Engineer: A lysine on one of the target's helices sits among charged and aromatic side chains from both chains of our antibody Fv. The target is carbon monoxide dehydrogenase subunit G from Bacteroidota, or possibly one domain of it.

Target sequence: MKIKGNYTLSTTPEIFWQMVMDPDVLEKVTPGIKELKALSPDNYEALSEVKVGPVRGNFKGNLSIKDKVEQEGCTLVIDQKSKMGNVIAEIVMTLAPEGEGQTKVEYTGEAKMSGTLASMGQRIMSGVVSTLSKQFFKSMEAEIAARKA

Starting Fv: VH: QVQLVQSGAEVKKPGASVKVSCKASGYTFTDSTMHWVRQAPGQGLEWMGTIRFSSGKTNYAQKFQGRVSMTRDTSTSTVYMELSSLRYEDTAVYYCARRLREPTGGYGPKPTYGLGYWGQGTLVTVSS VL: QSVLTQPASVSGSPGQSITISCTGTSSNIGGIGIVSWYQQHPGKAPKLMIYENSKRPSGVSSRFSGSKSGNTASLTISGLQAEDEADYYCFSYVNSSYRVFGGGTKLTVL

This is the structural model for those sequences.
């Protein structure tokens, strides 16, 4: 399954990078996240609960960050397990200035799913991913607004 | 209900170290950031640093770099703050504190940036 | 000597409104800093009154309000009462490694 999207946020790449790399911010803005347990630098065990349409349940597994270029991008490596099946994904995220005081965040990647998740099909799972992404970026917008207020 | 219970008052000599404990009870989360804040007699509050309970990852205020060490014991839900090379100006009440959590969008409560839960404080006196 | 400047003391009469200021810089309040406010009675641990600039925790009176504009955060207490007599501290969260308290303000109710 291919993953693609972008969002423009009313902040600079420097501030967004600081926010997205701050575990306190991630705990607040990431939909369903319950725990990020640091295993080593840039390697986490993530526990989350997802409640989006037909996808409902607890996910647990590895989350790692590689290929970091400060304020420019990174690669997210996701290996999550649930009762509905497993998810393995690599997502490349890039940041670029977009006009004054704005940042365009682009992400592209591919996810492989098993079990019930795979049987739901690409149309349903694309809707779930879109919903989670929208929830994340809406929460990030709120964090940015609090910093400007 | 979350409660933070700290170890008792201590008297130390200059140059010694002190280790203050903070035990969480009524805790329903497996990951939480614990803050340490101190207050010298008649003075204001001073942020010292944080420890993330699940990972043991720490962040220290620059003033305390090299003198402070924070650790935790996951089996007892306890965090520790150790301050070394004690000076007279380190005489203070030392507090542990935890972030307030609030409900969000049909998911369980998530942490805020406010310190909503505080231990009772531990007086550390540095005297010769 | 905090980088966040609060008046050392403020006073008011019962029923009045008072405002306690907390002035920082573009590195904190004037930038990405997020403000919370704490009340402390003598011999007690601090109590969270305002978080995330203007939000109140459950159980905190609506007489307390917070705001942030430019380099300055403000705590306003309306309908001043005797039990409001305490020390008040602002606190700015900037990032995982930078958090700072203001110097504190003693509020006296006359």
């Amino acid at each position: 399954m291919k993953i693609k999207g972008n969002y423009t946020l009313s902040t600079t790449p420097e501030i967004f990078w600081q926010m997205v790399m701050d575990p306190d911010v991630l705990e607040k803005v990431t939909p369903g996240i319950k725990e990020l347990k640091a295993l080593s630098p840039d390697n986490y065990e993530a526990l989350s609960e997802v409640k989006v349409g037909p996808v409902r349940g607890n996910f647990k597994g590895n989350l790692s960050i590689k290929d970091k270029v400060e304020q420019e991008g990174c690669t997210l490596v996701i290996d999550q397990k649930s009762k509905m099946g497993n998810v393995i994904a690599e997502i490349v995220m890039t940041l670029a200035p977009e006009g004054e005081g704005q940042t365009k965040v682009e992400y592209t990647g591919e996810a492989k799913m098993s079990g019930t998740l795979a049987s739901m099909g690409q149309r349903i799972m694309s809707g779930v991913v879109s919903t989670l992404s929208k929830q994340f970026f809406k929460s990030m917008e709120a964090e940015i607004a609090a910093r400007k207020a | 209900q979350v409660q933070l219970v700290q170890s008792g008052a201590e008297v130390k000599k200059p140059g010694a170290s002190v280790k203050v404990s903070c035990k969480a009870s009524g805790y329903t989360f497996t990951d939480s950031t614990m803050h340490w804040v101190r207050q010298a007699p008649g003075q204001g509050l001073e942020w010292m640093g944080t420890i993330r309970f699940s990972s043991g990852k720490t962040n220290y205020a620059q003033k305390f770099q090299g003198r402070v060490s924070m650790t935790r014991d996951t089996s007892t839900s306890t965090v520790y703050m150790e301050l070394s090379s004690l000076r007279y100006e380190d005489t203070a009440v030392y507090y542990c504190a935890r972030r307030l959590r609030e409900p969000t969008g049909g998911y369980g409560p998530k942490p805020t940036y406010g310190l909503g839960y505080w231990g009772q404080g531990t007086l550390v006196t540095v005297s010769s | 000597q905090s980088v966040l400047t609060q008046p050392a003391s403020v006073s008011g009469s019962p029923g009045q409104s008072i405002t306690i200021s907390c002035t920082g810089t573009s590195s904190n309040i004037g930038g990405i800093g997020i403000v919370s406010w704490y009340q402390q009675h003598p011999g007690k641990a601090p109590k969270l009154m305002i978080y995330e600039n203007s939000k109140r925790p459950s159980g905190v009176s609506s007489r307390f309000s917070g705001s942030k504009s430019g380099n300055t955060a403000s705590l306003t207490i309306s309908g001043l009462q005797a039990e409001d007599e305490a020390d008040y501290y602002c606190f700015s969260y900037v990032n995982s490694s930078y958090r700072v308290f203001g110097g504190g303000t003693k509020l006296t109710v006359l």

Analyst: That is the target's Lys28, numbering sequentially along each chain. Residues marked VH or VL are the antibody's, and the rest are the target's. Nothing here is measured: every structure and outcome is a computed prediction.

Engineer: What does VL glycine 31 to proline do, in CDR-L1?

Analyst: The calculation disfavors it. Glycine only grazes Arg147, whereas proline rests against Ile15. However, CDR-H3 loses backbone-mediated hydrogen bonds with Thr30 and Lys51 and a contact with Val50, which may outweigh that gain.

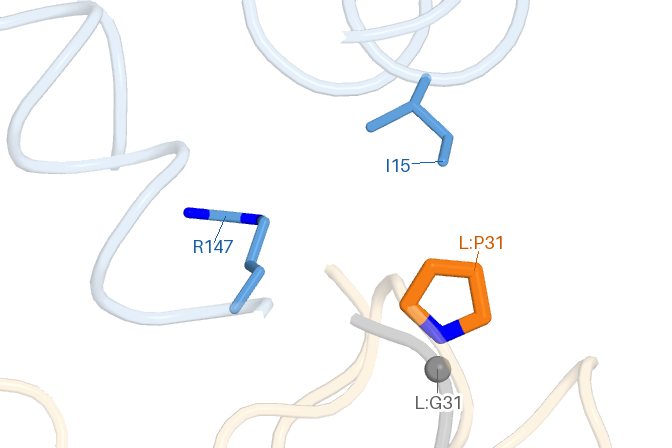
VL glycine 31 to proline near Ile15 and Arg147, with the old side chain gray, the new one orange and the target blue. Each close-up shows one of several predicted models, with close polar atoms joined by dashes; some don't hold up in repeat predictions, and the text doesn't count them.

Engineer: And VL asparagine 53 to lysine, in CDR-L2?

Analyst: It outperforms in silico and becomes the incumbent. Asparagine hydrogen-bonds to the backbone of Ala146, while lysine reaches the backbones of Ala145 and Lys148. A long, positive side chain plausibly suits the exposed carbonyls where this helix ends. VL Ile32 also gains contacts, although some VH salt bridges to Asp24 and Glu27 disappear.

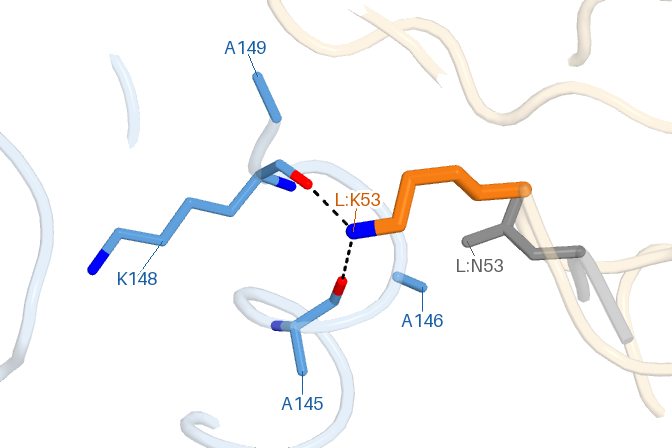
VL asparagine 53 to lysine beside Ala145, Ala146 and Lys148.

Engineer: What about VL isoleucine 32 to glutamate?

Analyst: That is predicted to be very harmful. Isoleucine lies against Ile15 and Gln18, with its backbone bonded to Arg147. The mutant cannot be placed reliably, so I can only infer that a charge suits this partly hydrophobic spot poorly.

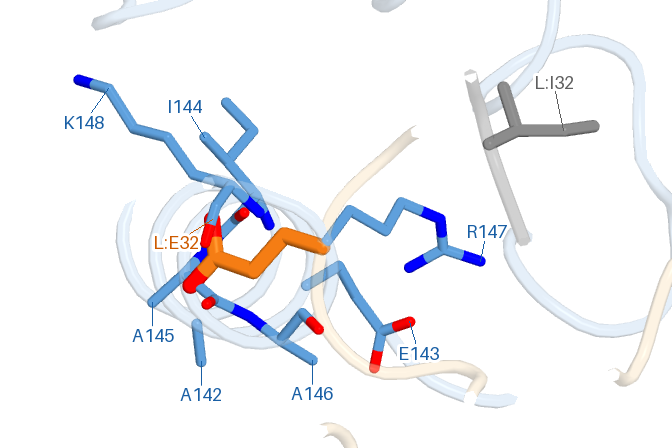
VL isoleucine 32 to glutamate, overlaid on the earlier pose, near the stretch from Ala142 to Lys148.

Engineer: Staying in CDR-L1, VL isoleucine 34 to tryptophan?

Analyst: It underperforms badly in silico. Tryptophan keeps isoleucine's contact with Arg147, adds Ala146 and hydrogen-bonds to Glu143. But VH Tyr113, VL Glu52 and VL Lys53 each lose a contact with that helix, suggesting that the bulky ring crowds its neighbors.

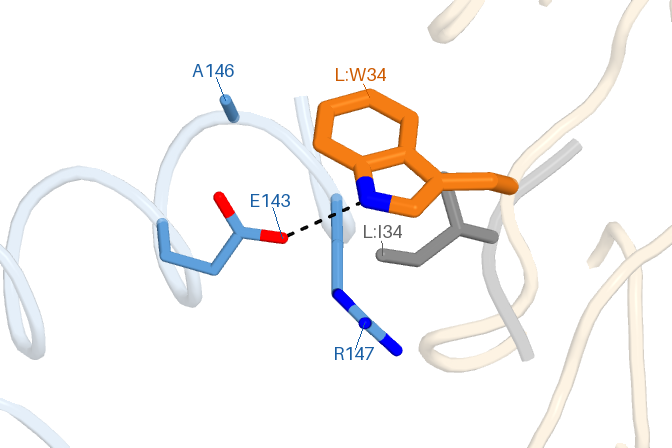
VL isoleucine 34 to tryptophan beside Glu143, Ala146 and Arg147.

Engineer: How does VH tyrosine 113 to glutamate fare, in CDR-H3?

Analyst: The calculation strongly disfavors it. Tyrosine sits against Lys28 and Glu143 and hydrogen-bonds to the latter, while the mutant has no dependable modelled arrangement. Glutamate removes the ring and could be repelled by Glu143.

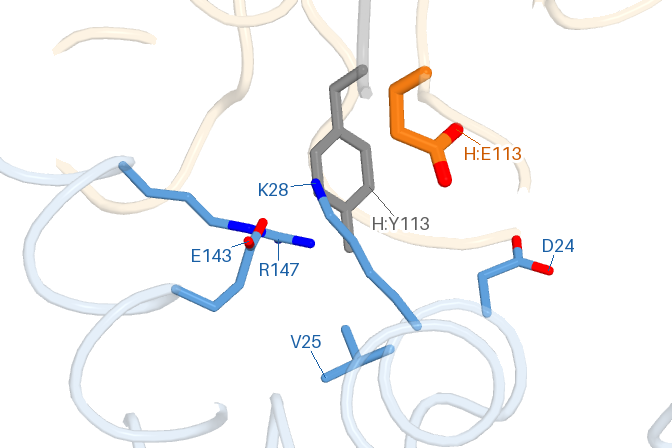
VH tyrosine 113 to glutamate near Lys28, Glu143 and Arg147.

Engineer: And VH tyrosine 107 to leucine, in the same loop?

Analyst: This mutation is predicted to be harmful. Tyrosine covers Pro31 and Gly32 and hydrogen-bonds to Gln135, but leucine makes no lasting contact. It probably lacks the reach and flat face this surface calls for.

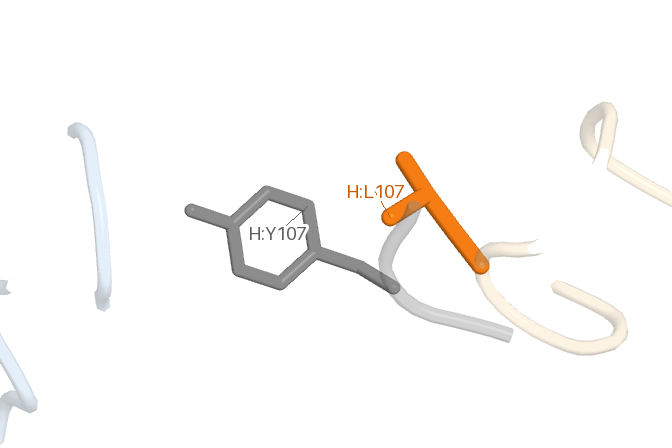
VH tyrosine 107 to leucine, with the old binder overlaid on the new pose and no target residue near enough to draw.

Engineer: What happens with VH proline 111 to tryptophan?

Analyst: It is favored by the calculation and joins VL Lys53 in the incumbent. Proline merely brushes Lys28. Tryptophan lies across Asp24 and Lys28, and its backbone hydrogen-bonds to that lysine. The broad ring likely fills space along the lysine's hydrocarbon stem.

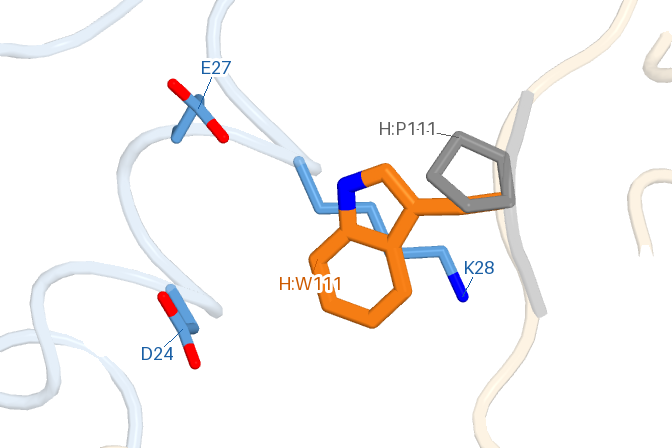
VH proline 111 to tryptophan beside Asp24, Glu27 and Lys28.

Engineer: Back in CDR-L2, VL glutamate 52 to threonine?

Analyst: The mutant falls far short of the incumbent in silico. Glutamate forms a salt bridge with Lys28, whereas the short, neutral threonine touches only Ala146. VH Lys110 also loses its bond to the Lys28 backbone. That lysine appears to need its acidic partner.

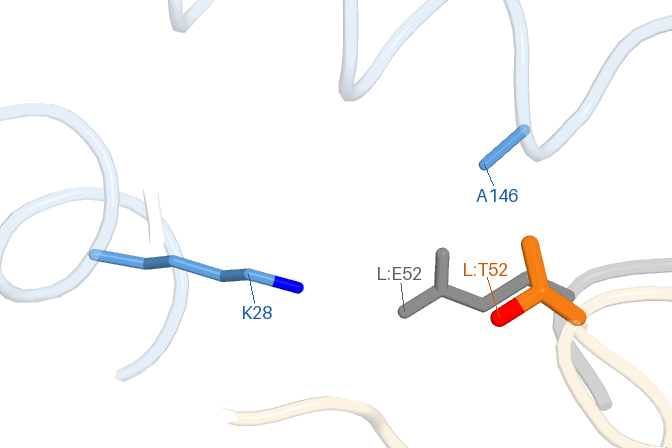
VL glutamate 52 to threonine near Lys28 and Ala146.

Engineer: What does VL isoleucine 34 to tryptophan do in this incumbent?

Analyst: Again it is predicted to be very harmful. Both side chains touch Ala146 and Arg147, and tryptophan adds a bond to Glu143. Despite gains elsewhere, VL Lys53 loses its bonds to Ala145 and Lys148, and VH Tyr113 no longer rests on Glu143. Crowding remains the likely cause.

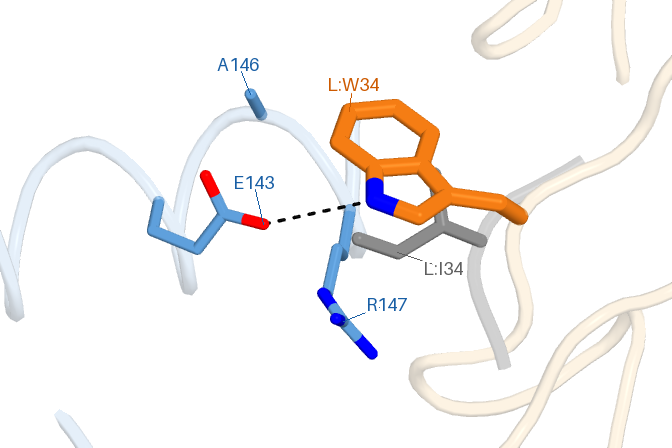
VL isoleucine 34 to tryptophan alongside Glu143, Ala146 and Arg147.

Engineer: And VH lysine 110 to arginine, in CDR-H3?

Analyst: It is heavily disfavored by the calculation. Lysine hydrogen-bonds to the Lys28 backbone, while arginine loses that bond and puts its positive charge near Lys28's own. The binder shifts, and VH Trp111 stops lying on Asp24 and Lys28. Shape seems to matter here as well as charge.

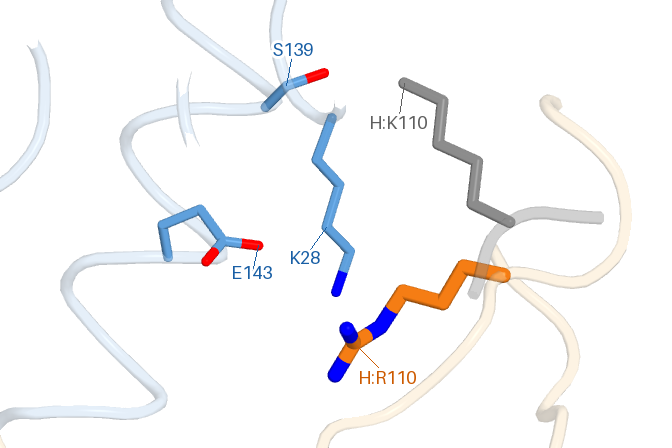
VH lysine 110 to arginine near Lys28, Ser139 and Glu143.

Engineer: Next door, VH tryptophan 111 to leucine?

Analyst: Leucine underperforms by a wide margin in silico. The backbone bond to Lys28 survives, but the side-chain packing against Asp24 and Lys28 goes. That points to the ring as the source of tryptophan's advantage.

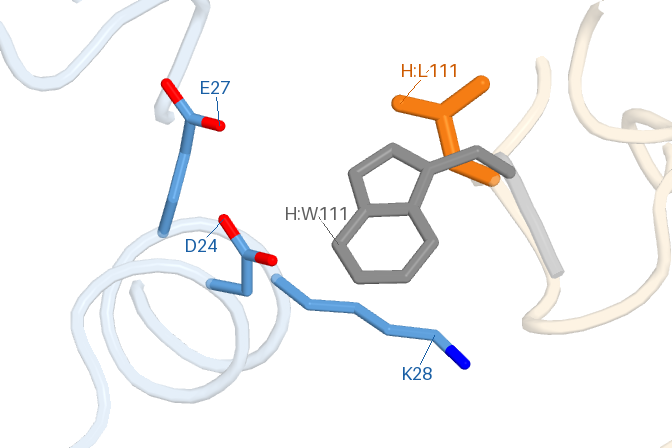
VH tryptophan 111 to leucine beside Asp24, Glu27 and Lys28.

Engineer: What about returning VL lysine 53 to asparagine?

Analyst: The calculation strongly disfavors the reversal. Bonds to the backbones of Ala145 and Lys148 give way to the original one with Ala146, and VH Trp111 loses its bond to Lys28. This supports the value of lysine at the helix end.

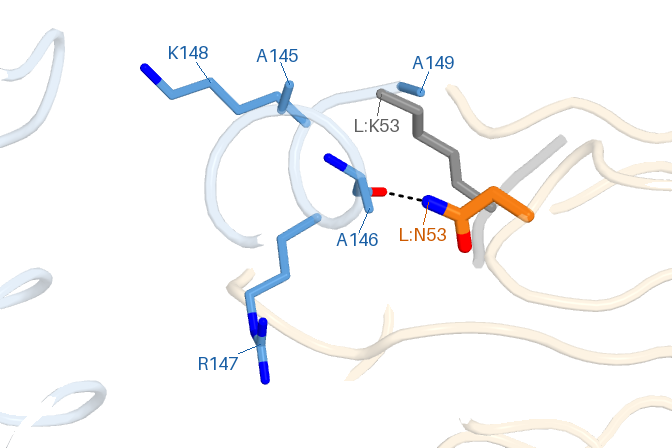
VL lysine 53 to asparagine near the stretch from Ala145 to Ala149.

Engineer: And VH tyrosine 107 to tryptophan?

Analyst: It is predicted to be harmless but no real gain, so tyrosine stays. Tryptophan keeps the Gly32 contact, adds Val50 and hydrogen-bonds to Gln135. Considering leucine too, a large aromatic seems to suffice, and extra contacts bring no evident reward.

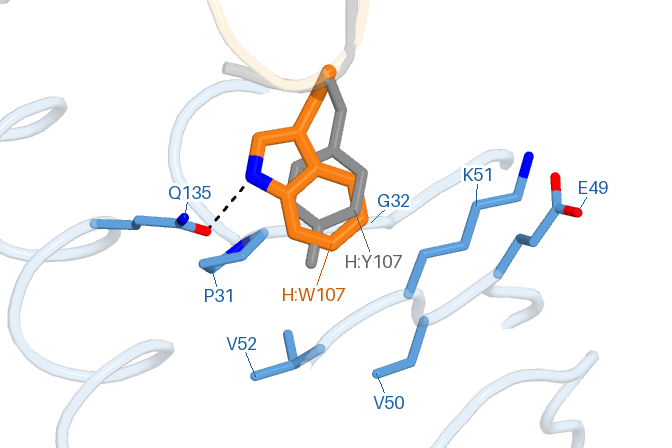
VH tyrosine 107 to tryptophan near Gly32, Val50 and Gln135.

Engineer: How does VL glycine 31 to proline fare in the present incumbent?

Analyst: This time it outperforms in silico and is kept. Glycine skims Ile15 and Arg147, while proline settles against Ile15, now without losses in CDR-H3. The local contact is the same as before, so it cannot explain the opposite outcome. The background, now carrying VL Lys53 and VH Trp111, presumably matters.

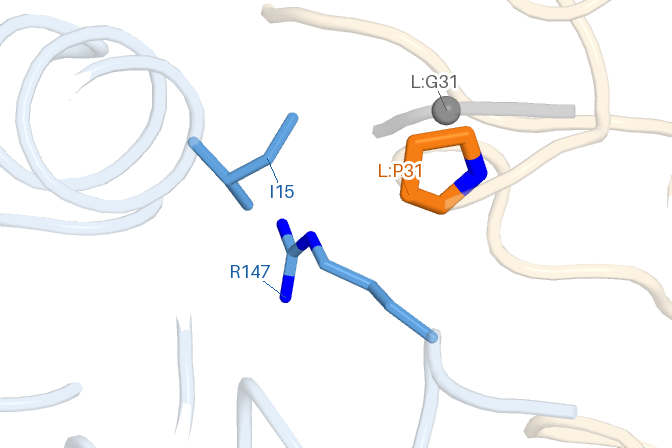
VL glycine 31 to proline beside Ile15 and Arg147.

Engineer: Which design comes out best overall?

Analyst: The one combining VL Pro31, VL Lys53 and VH Trp111. The calculation favors it greatly over the start and models its interface with confidence.

Final Fv: VH: QVQLVQSGAEVKKPGASVKVSCKASGYTFTDSTMHWVRQAPGQGLEWMGTIRFSSGKTNYAQKFQGRVSMTRDTSTSTVYMELSSLRYEDTAVYYCARRLREPTGGYGPKWTYGLGYWGQGTLVTVSS VL: QSVLTQPASVSGSPGQSITISCTGTSSNIGPIGIVSWYQQHPGKAPKLMIYEKSKRPSGVSSRFSGSKSGNTASLTISGLQAEDEADYYCFSYVNSSYRVFGGGTKLTVL

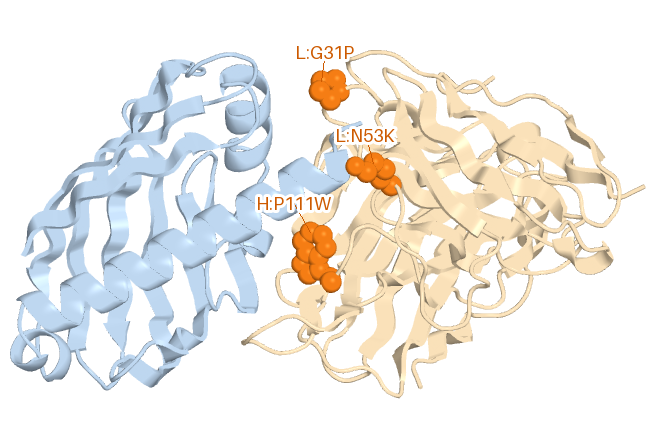
The whole final complex, with the target pale blue, the binder pale orange and side chains that differ from the start as orange spheres.

Engineer: So what does this target want from a binder?

Analyst: The predictions favor surrounding Lys28 with an acid at VL 52, lysine at VH 110, tryptophan at VH 111 and tyrosine at VH 113, which also engages Glu143. At the helix end, they favor lysine at VL 53 for the backbone carbonyls and a compact hydrophobe at VL 34. Near Ile15, they favor isoleucine at VL 32 and, in the final background, proline at VL 31. VH 107 does best with a large aromatic by Gly32.

They argue against glutamate at VL 32 or VH 113, tryptophan at VL 34, arginine at VH 110, leucine at VH 107 or VH 111, and short neutral side chains at VL 52 or VL 53.